The target is an octanoyltransferase from Actinomycetes.

Target sequence: MITSVQIVSLLDRGLVDYTQVDTLQRSTHEAVLAGGEDTIIVSQFTPTWTAGRHTKPEDIPSTTIPVIRTDRAGSATWHGPGQVVVYPVVRLREPVDLVQWIRAVEASVIDTVREVWELPVHRVEGRAGVWLTEEGRRDRKICAIGLKVARGATLHGIALNVDIDPVHAFEGIIPCGLTDADVTSLSWEGVATTVHDAASELLPRMVERISPCLATTPASVSYTTRSPL

Starting nanobody binder, numbered sequentially along the chain: EVQLVESGGGLVQPGGSLRLSCAASGFTFSSFTMSWVRQAPGKGLEWIGEINTGGSTNYNPSLKSLVTISRDNSKNTLYLQMNSLRAEDTATYYCTASPPTYNPGDPAADYWGQGTTVTVSS

Modelled complex:
């Protein structure tokens, strides 16, 4: 049996509906649990707020953009044009080490942003996501991370800000319940790239970094841009 | 194998009580914050409450008078006691585990059980 990680990229579809991709993610999770291939889903959403399970009632946004409650970790966050969302739906090696999983996902993004675009991003202790910090300035998040593990397989993933406008995209709503931090993007930090190109750089590094965590180490990666929606 | 297995669900009459259990294995139970979350049919997720590693609890204010969360670290078990049950308490109840590393923060990941179903009906 040749084992592989399947990449299902929806980026050629342009902006896709969050709920439709969430349905795909759930069916993919069931397939992985049933012995199917580990799968990474890549999307760019129409404007949507998601509220993760740790969202405080006061942090639920009041907006005309849809607000969808989800079971991912974390608080409220925004998705929309210029943000690449990556869901690794994979079966983890037992015994499951949730911290190891978090660190592998973080490292995949950190490696990509540092190596490809030379931005000095890092994790911040006590805060989810990938950050830029600067002495005397508020921390700014470039990638949101919120994950779930159920029955030994994972759900959700990361949202990397490529060319969003953080000032207008969030309309002043504080994502993830943070009151002392900002949001940024690759474009705001001076990097000119696309959601497609950013995904193409991230995916190989993600596979590399998550592979030690997987129940079955992949021998290959296959790419699928088919439209399951 | 890491598992969270909820039990104790079933059919109960309005006004009744149930105690749900969540048996945990495959991780250091005493080092995790444990939570209960529920989802009624056709509704969104609702946080019930949590119990931290030191035994302190926090509850959803709307449910605080109806529920009690406890843990027994010697048995790797989380409990949810529910009293004065109403039809609106019909839901699937999930046990979750959060890594011990937040203070204060947003956890990056949670582990979830499969859920146990409670039906409150006359």
């Amino acid at each position: 049996m040749i084992t592989s990680v399947q990449i299902v990229s929806l980026l050629d579809r342009g902006l896709v509906d969050y709920t439709q991709v969430d349905t795909l993610q759930r069916s993919t999770h069931e397939a992985v649990l049933a012995g199917g291939e580990d799968t990474i889903i890549v999307s760019q959403f129409t404007p949507t707020w998601t509220a993760g399970r740790h969202t405080k009632p006061e942090d639920i946004p009041s907006t005309t953009i849809p607000v969808i409650r989800t079971d991912r970790a974390g608080s409220a966050t925004w998705h929309g044009p210029g943000q690449v969302v990556v869901y690794p739906v994979v079966r983890l090696r037992e015994p499951v080490d949730l911290v190891q999983w978090i660190r592998a996902v973080e490292a995949s993004v950190i490696d990509t942003v540092r190596e490809v675009w030379e931005l000095p991003v890092h994790r911040v202790e006590g805060r989810a996501g990938v950050w830029l910090t600067e002495e005397g300035r508020r921390d700014r998040k470039i990638c949101a991370i919120g994950l779930k593990v159920a029955r030994g397989a994972t759900l959700h993933g990361i949202a990397l800000n490529v060319d969003i406008d953080p000032v207008h995209a969030f309309e002043g709503i504080i994502p993830c319940g943070l009151t002392d931090a900002d949001v940024t993007s690759l474009s705001w930090e001076g990097v000119a790239t696309t959601v497609h190109d950013a995904a193409s750089e991230l995916l190989p590094r993600m596979v590399e970094r998550i592979s030690p965590c997987l129940a079955t180490t992949p021998a290959s990666v296959s790419y699928t841009t088919r439209s399951p929606l | 194998e890491v598992q969270l297995v909820e039990s104790g669900g079933g059919l109960v009459q309005p006004g009744g009580s149930l105690r749900l259990s969540c048996a945990a294995s495959g991780f250091t139970f005493s080092s995790f914050t444990m939570s209960w979350v529920r989802q009624a049919p056709g509704k969104g997720l609702e946080w019930i409450g949590e119990i931290n590693t030191g035994g302190s609890t926090n509850y959803n204010p709307s449910l605080k008078s109806l529920v009690t969360i406890s843990r027994d670290n010697s048995k790797n078990t989380l409990y949810l006691q529910m009293n004065s049950l109403r039809a609106e308490d019909t839901a699937t109840y999930y046990c979750t585990a959060s890594p011990p590393t937040y203070n204060p923060g947003d956890p990056a990941a949670d582990y979830w059980g499969q859920g146990t179903t409670v039906t409150v009906s006359s």

All structures and binding effects here are computed by a model that scores the interface, and none is measured.

What happens when the binder's CDR3 loop changes from Pro107 to Ser and Asp110 to Tyr?

Prediction: The calculation disfavors this mutant, so the starting design remains the reference, the best so far. Tyr110 keeps a backbone hydrogen bond to target Val149 but loses the salt bridge to target Arg53 and the hydrogen bond to target His54. Ser107 gives up proline's contact with that histidine and its backbone bond to target Gly74.

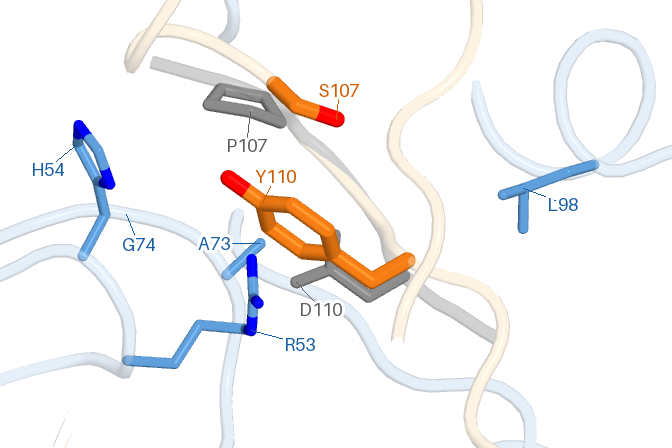
Asp110 to Tyr and Pro107 to Ser, with old side chains gray, new ones orange, and target residues including Arg53, His54 and Gly74 blue. Here and below, any dashes link polar atoms that lie close in one sampled model; the discussion ignores those that don't recur across predictions.

What about Ala109 to Leu with Asp110 to Thr, also in CDR3?

Prediction: Predicted affinity falls sharply, and no reliable pose emerges. In the reference, Ala109 nestles against target Leu98, Ile102 and Leu147. Leucine may be too large for that hydrophobic patch, while threonine lacks the charge that pairs with target Arg53.

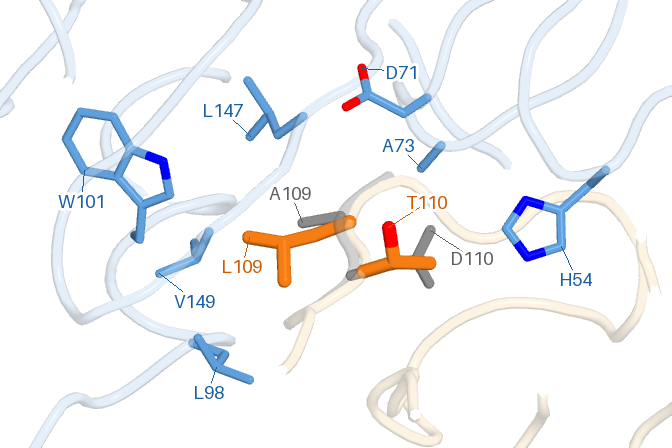
Asp110 to Thr and Ala109 to Leu, near target His54, Leu98 and Leu147.

How does the binder fare with Ser98 to Gly, Asp106 to Asn and Tyr111 to Phe?

Prediction: It is far inferior by the score. Before these CDR3 changes, Ser98 grazes target Arg53 and His54, Asp106 hydrogen-bonds to the backbone of target Ala128, and Tyr111 rests on target Val96 and Val149. The mutant cannot be placed with confidence, leaving the cause unresolved.

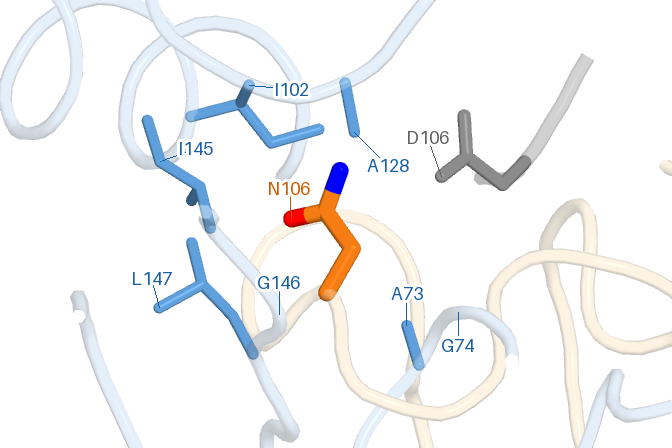
Asp106 to Asn, laid onto the earlier design's pose near target Gly74, Ile102 and Ala128.

What if CDR1 takes Ser35 to Glu, and CDR3 takes Gly105 to Thr and Asp106 to Ala?

Prediction: These changes are predicted to diminish binding greatly, and the pose becomes uncertain. Gly105 has no steady partner in the reference, but Ser35 hydrogen-bonds to target Arg53. Glutamate may be too long there despite its complementary charge, and Ala106 cannot form side-chain hydrogen bonds.

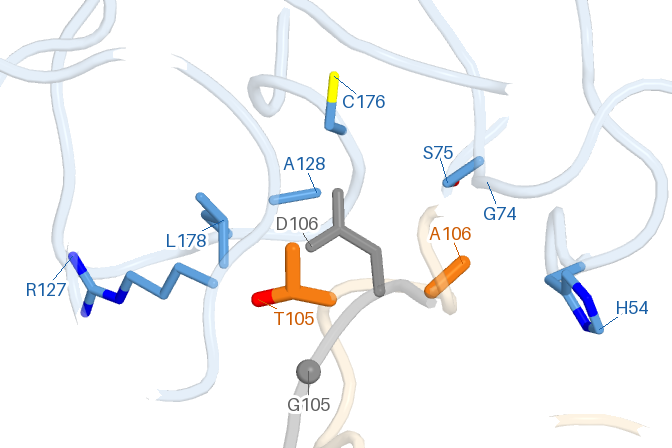
Asp106 to Ala and Gly105 to Thr, near target Ser75, Arg127 and Ala128.

What follows from Asp106 to Pro, Asp110 to Ser and Tyr111 to Lys in CDR3?

Prediction: The mutant is strongly disfavored by the calculation and has no dependable pose. Plausible costs include losing the charge facing target Arg53, the hydrogen bond to target Ala128 and the aromatic ring against target Val96 and Val149.

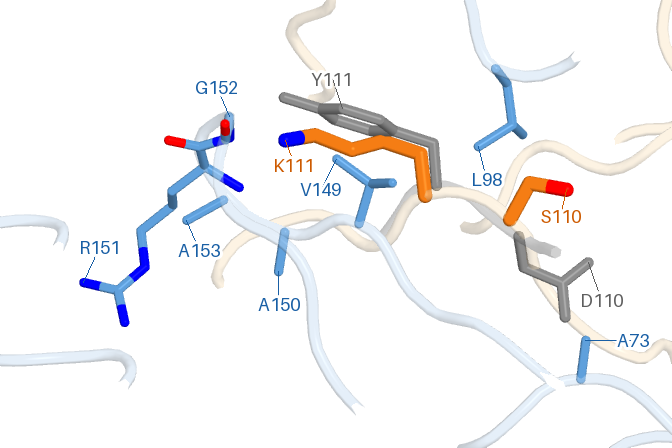
Asp110 to Ser and Tyr111 to Lys, laid onto the earlier design's pose near target Ala73, Leu98 and Val149.

How does CDR3 respond to Gly105 to Ala and Pro107 to Val?

Prediction: Predicted affinity rises, and this mutant becomes the reference. Ala105 reaches target Gly177, where glycine had no steady contact. Like proline, Val107 lies against target His54 and bonds through its backbone to target Gly74. Binder Asp106 also gains contact with target Gly126, suggesting that the loop settles more closely.

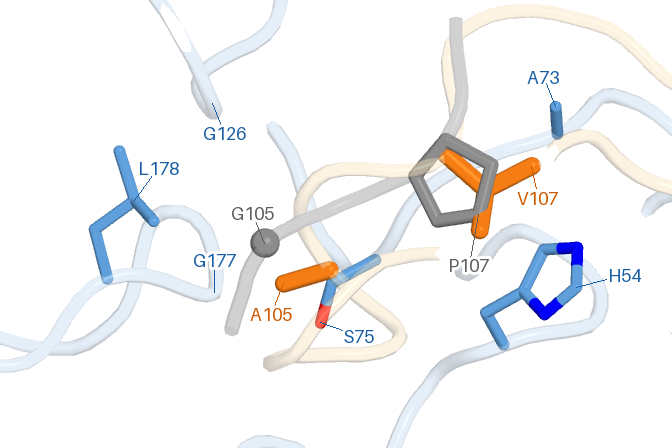
Pro107 to Val and Gly105 to Ala, near target His54, Gly126 and Gly177.

What about Pro99 to Thr, Asp110 to Trp and Tyr111 to Ile in the same loop?

Prediction: By the score, this mutant is far inferior, and its placement is unreliable. Tryptophan cannot replace the salt bridge to target Arg53. The other changes may disturb Pro99's contact with target Leu98 and Tyr111's hydrogen bonds to the target backbone at Val96 and Leu98.

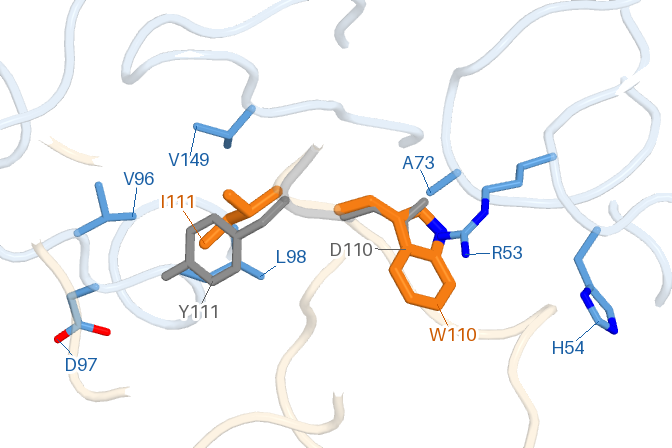
Asp110 to Trp and Tyr111 to Ile, near target Arg53, His54, Val96 and Leu98.

What happens with Asn58 to Lys in CDR2 and Val107 to Pro in CDR3?

Prediction: The pair is predicted to diminish binding. Neither residue at binder position 58 steadily touches the target. Pro107 still meets target His54, but the backbone bond to target Gly74 disappears, as do binder Asp106's contacts with target Gly126 and Arg127. Proline's rigidity is the likelier cause, though it is not tested alone.

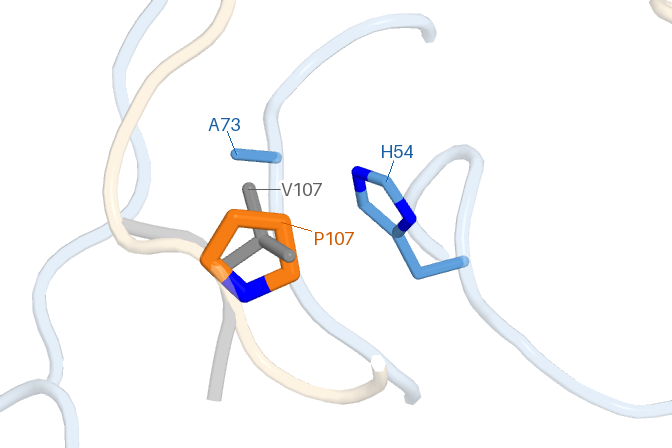
Val107 to Pro, beside target His54 and Ala73.

How does the binder fare with Thr96 to Asp and Pro99 to Leu, early in CDR3?

Prediction: Predicted affinity falls steeply, with no trustworthy pose. In the reference, Thr96 touches and hydrogen-bonds to target Arg53, while Pro99 meets target Leu98. That arginine already pairs with binder Asp110, so another acid may be hard to accommodate.

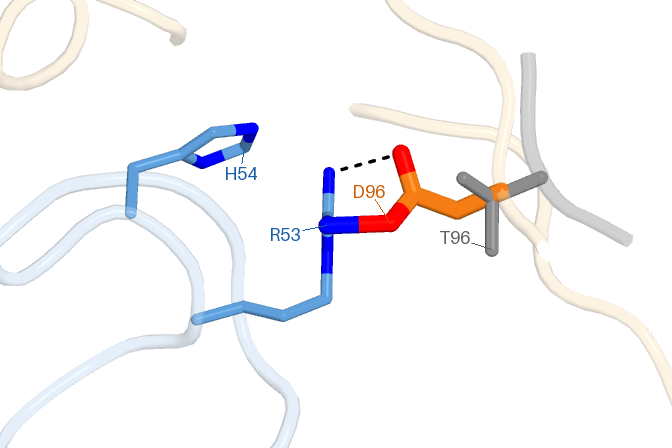
Thr96 to Asp, beside target Arg53 and His54.

What if CDR1 takes Ser31 to Asp, and CDR3 takes Pro99 to Ile and Tyr102 to Lys?

Prediction: The calculation favors this mutant, making it the new reference. Binder Ile99 leans on target Val99, whereas proline met target Leu98. Binder Ala108 gains contact with target Ala128, and Asp106 loses target Gly126. Binder positions 31 and 102 have no steady contacts before or after, so better hydrophobic packing is a plausible but unproven explanation.

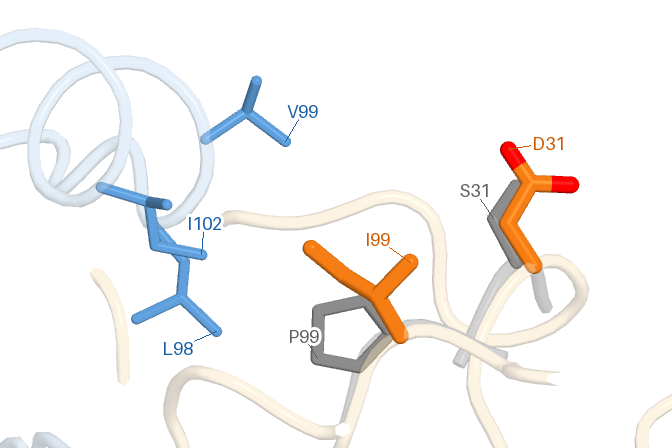
Pro99 to Ile and Ser31 to Asp, with target Leu98, Val99 and Ile102.

What follows from Ala105 to Val and Ala108 to Val in CDR3?

Prediction: Together they are predicted to diminish binding substantially. Val105 presses on target Ser75, which alanine only brushed. Val108 keeps the contacts with target Ile102 and Ala128 and the backbone bond to target Leu147, and adds target Ile145. The added contacts do not explain the decline, though crowding is possible.

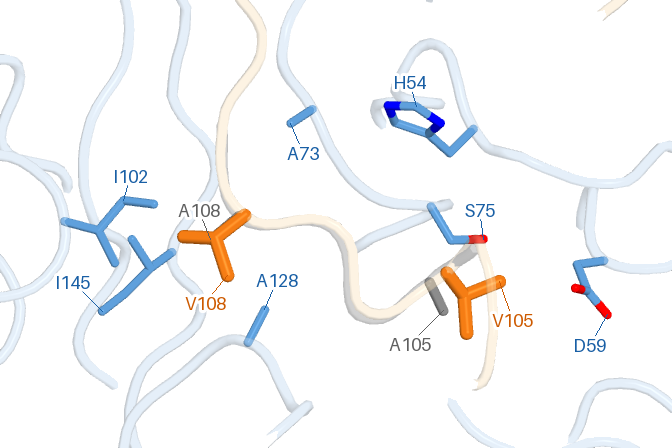
Ala108 to Val and Ala105 to Val, near target Ser75, Ile102, Ala128 and Ile145.

How does CDR3 respond to Val107 to Thr, Ala108 to Asp and Ala109 to Tyr?

Prediction: The result is far inferior by the score, with no convincing pose. The two alanines face a hydrophobic surface around target Ile102, which probably suits neither a charge nor a large ring. Threonine also adds polarity where valine meets target His54.

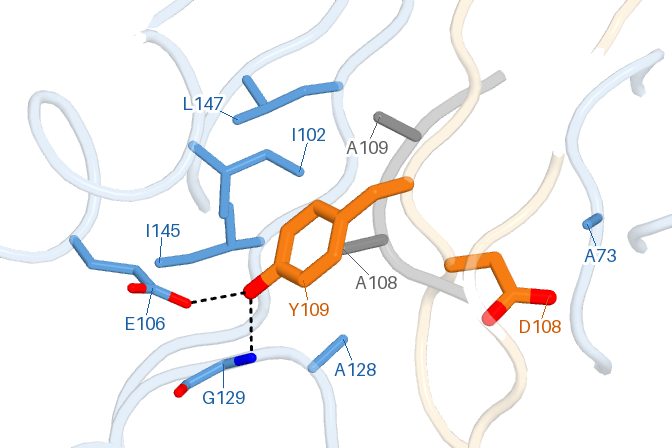
Ala109 to Tyr and Ala108 to Asp, near target Ile102, Ala128 and Leu147.

What about the binder changes Asp106 to Leu and Ala108 to Ile?

Prediction: The calculation heavily disfavors them and cannot settle on a pose. In the current reference, Asp106 forms a salt bridge with target Arg127, which leucine cannot make. Ile108 may also crowd target Ile102 and Ala128.

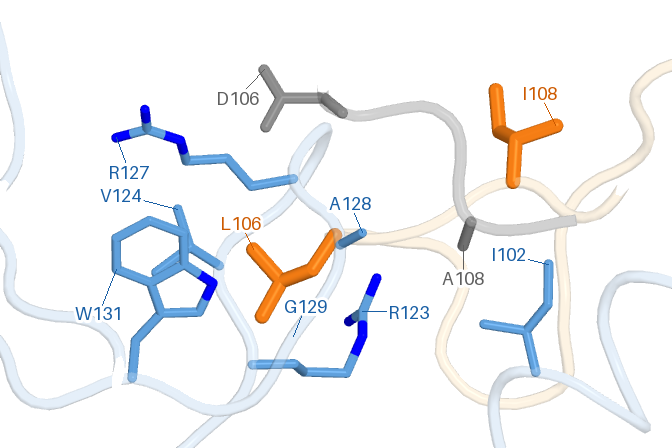
Ala108 to Ile and Asp106 to Leu, laid onto the earlier design's pose near target Ile102, Arg127 and Ala128.

What happens with Ala105 to Tyr, Asp106 to Arg and Asp110 to Gly in CDR3?

Prediction: Predicted affinity falls a long way, and the pose is uncertain. The acids that pair with target Arg127 and Arg53 are both gone, and binder Arg106 may repel the former. Tyrosine adds bulk where Ala105 skimmed target Gly74 and Ser75.

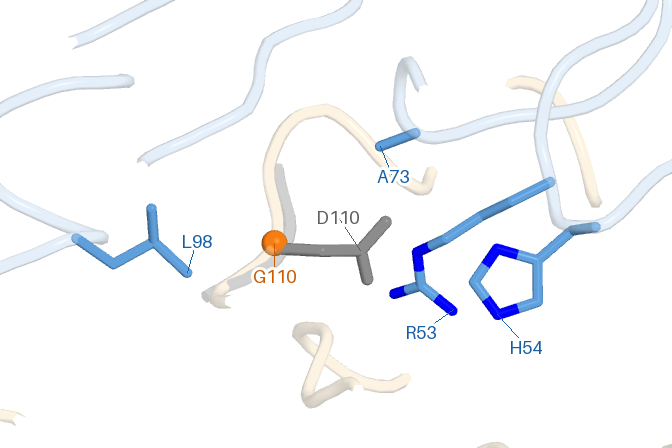
Asp110 to Gly, near target Arg53, His54 and Ala73.

What if CDR3 takes Thr101 to Ser and Val107 to Asp?

Prediction: This is predicted to diminish binding greatly. Ser101 loses threonine's faint contact with target Gly126. Asp107 keeps valine's contacts and adds a hydrogen bond to target His54, but binder Asp110 loses its hold on that histidine. The two acids may compete for one partner.

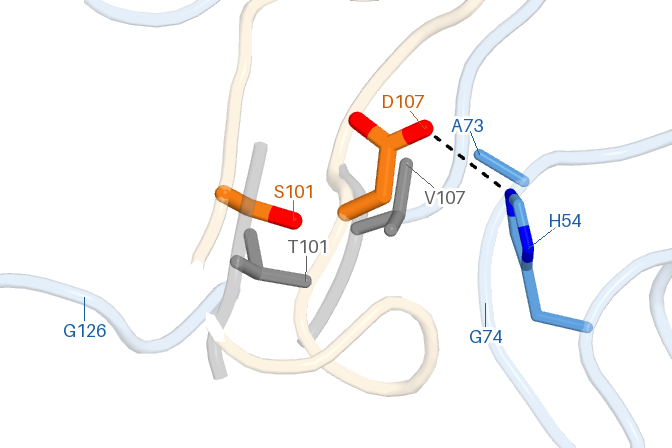
Val107 to Asp and Thr101 to Ser, near target His54, Gly74 and Gly126.

How does the binder fare with Ala105 to Gly and Tyr111 to Ser?

Prediction: It is superior by the score and becomes the reference. Gly105, like alanine, only brushes the target. Ser111 gives up tyrosine's packing and its hydrogen bonds to the backbone of target Val96 and Leu98. However, binder framework Gln3 now touches target Val96 and bonds to its backbone, perhaps using space the ring vacates.

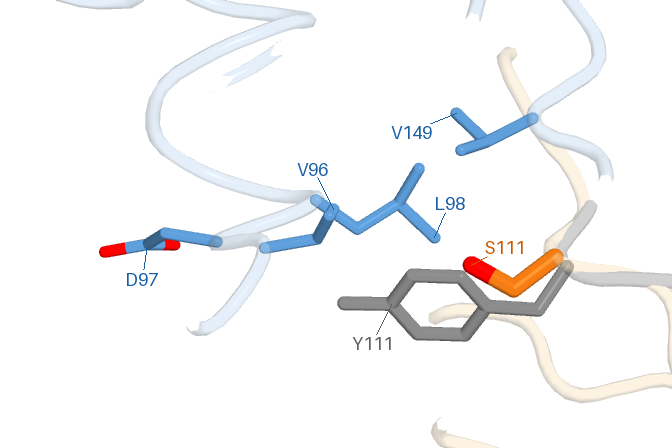
Tyr111 to Ser, near target Val96, Leu98 and Val149.

What follows from Asp106 to Tyr and Val107 to Ile in CDR3?

Prediction: The calculation strongly disfavors the pair. Ile107 retains valine's contacts. Tyr106 lies against target Gly126, Arg127 and Leu178 and hydrogen-bonds to target Asp180, but forfeits the salt bridge to target Arg127, which may matter more. Binder Glu1 also loses a backbone hydrogen bond to target Glu94, and Pro104 loses contact with target Lys56.

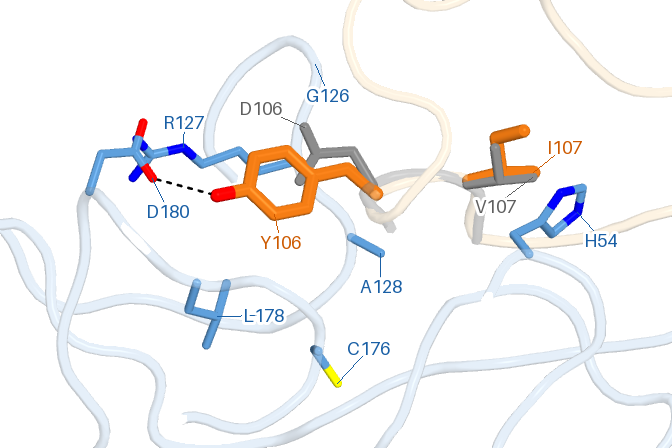
Asp106 to Tyr and Val107 to Ile, near target His54, Arg127, Leu178 and Asp180.

Which design is best overall?

Prediction: The last reference is far superior to the start by the score, with a confidently modelled interface. It carries Ser31 to Asp, Pro99 to Ile, Tyr102 to Lys, Pro107 to Val and Tyr111 to Ser, with position 105 back to glycine.

Final sequence: EVQLVESGGGLVQPGGSLRLSCAASGFTFSDFTMSWVRQAPGKGLEWIGEINTGGSTNYNPSLKSLVTISRDNSKNTLYLQMNSLRAEDTATYYCTASIPTKNPGDVAADSWGQGTTVTVSS

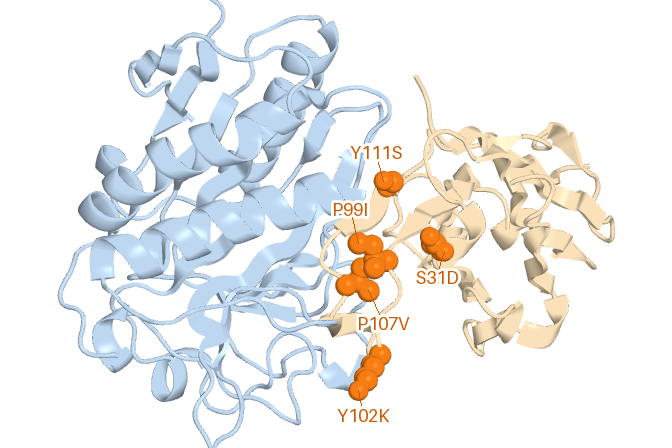
The final complex, with the target pale blue, the binder pale orange and side chains that differ from the start as orange spheres.

What does this target want from a binder?

The predictions favor a CDR3 that bonds backbone to backbone with target Gly74, Ala128, Leu147 and Val149 and presents two acids: Asp106 for target Arg127, and Asp110 for target Arg53 and His54. Between them, they favor valine at 107 against target His54 and small alanines at 108 and 109 against the hydrophobic patch around target Ile102. Binder Thr96 and framework Trp112 also contact target Arg53, while nonpolar Ile99 meets target Val99. Binder position 111 need not be aromatic.

The calculation disfavors mutants that remove either acid, enlarge either alanine, or add acids at binder positions 35, 96 or 107, and extra contacts alone do not ensure higher predicted affinity. Because every mutant combines changes, these preferences for individual positions remain inferences.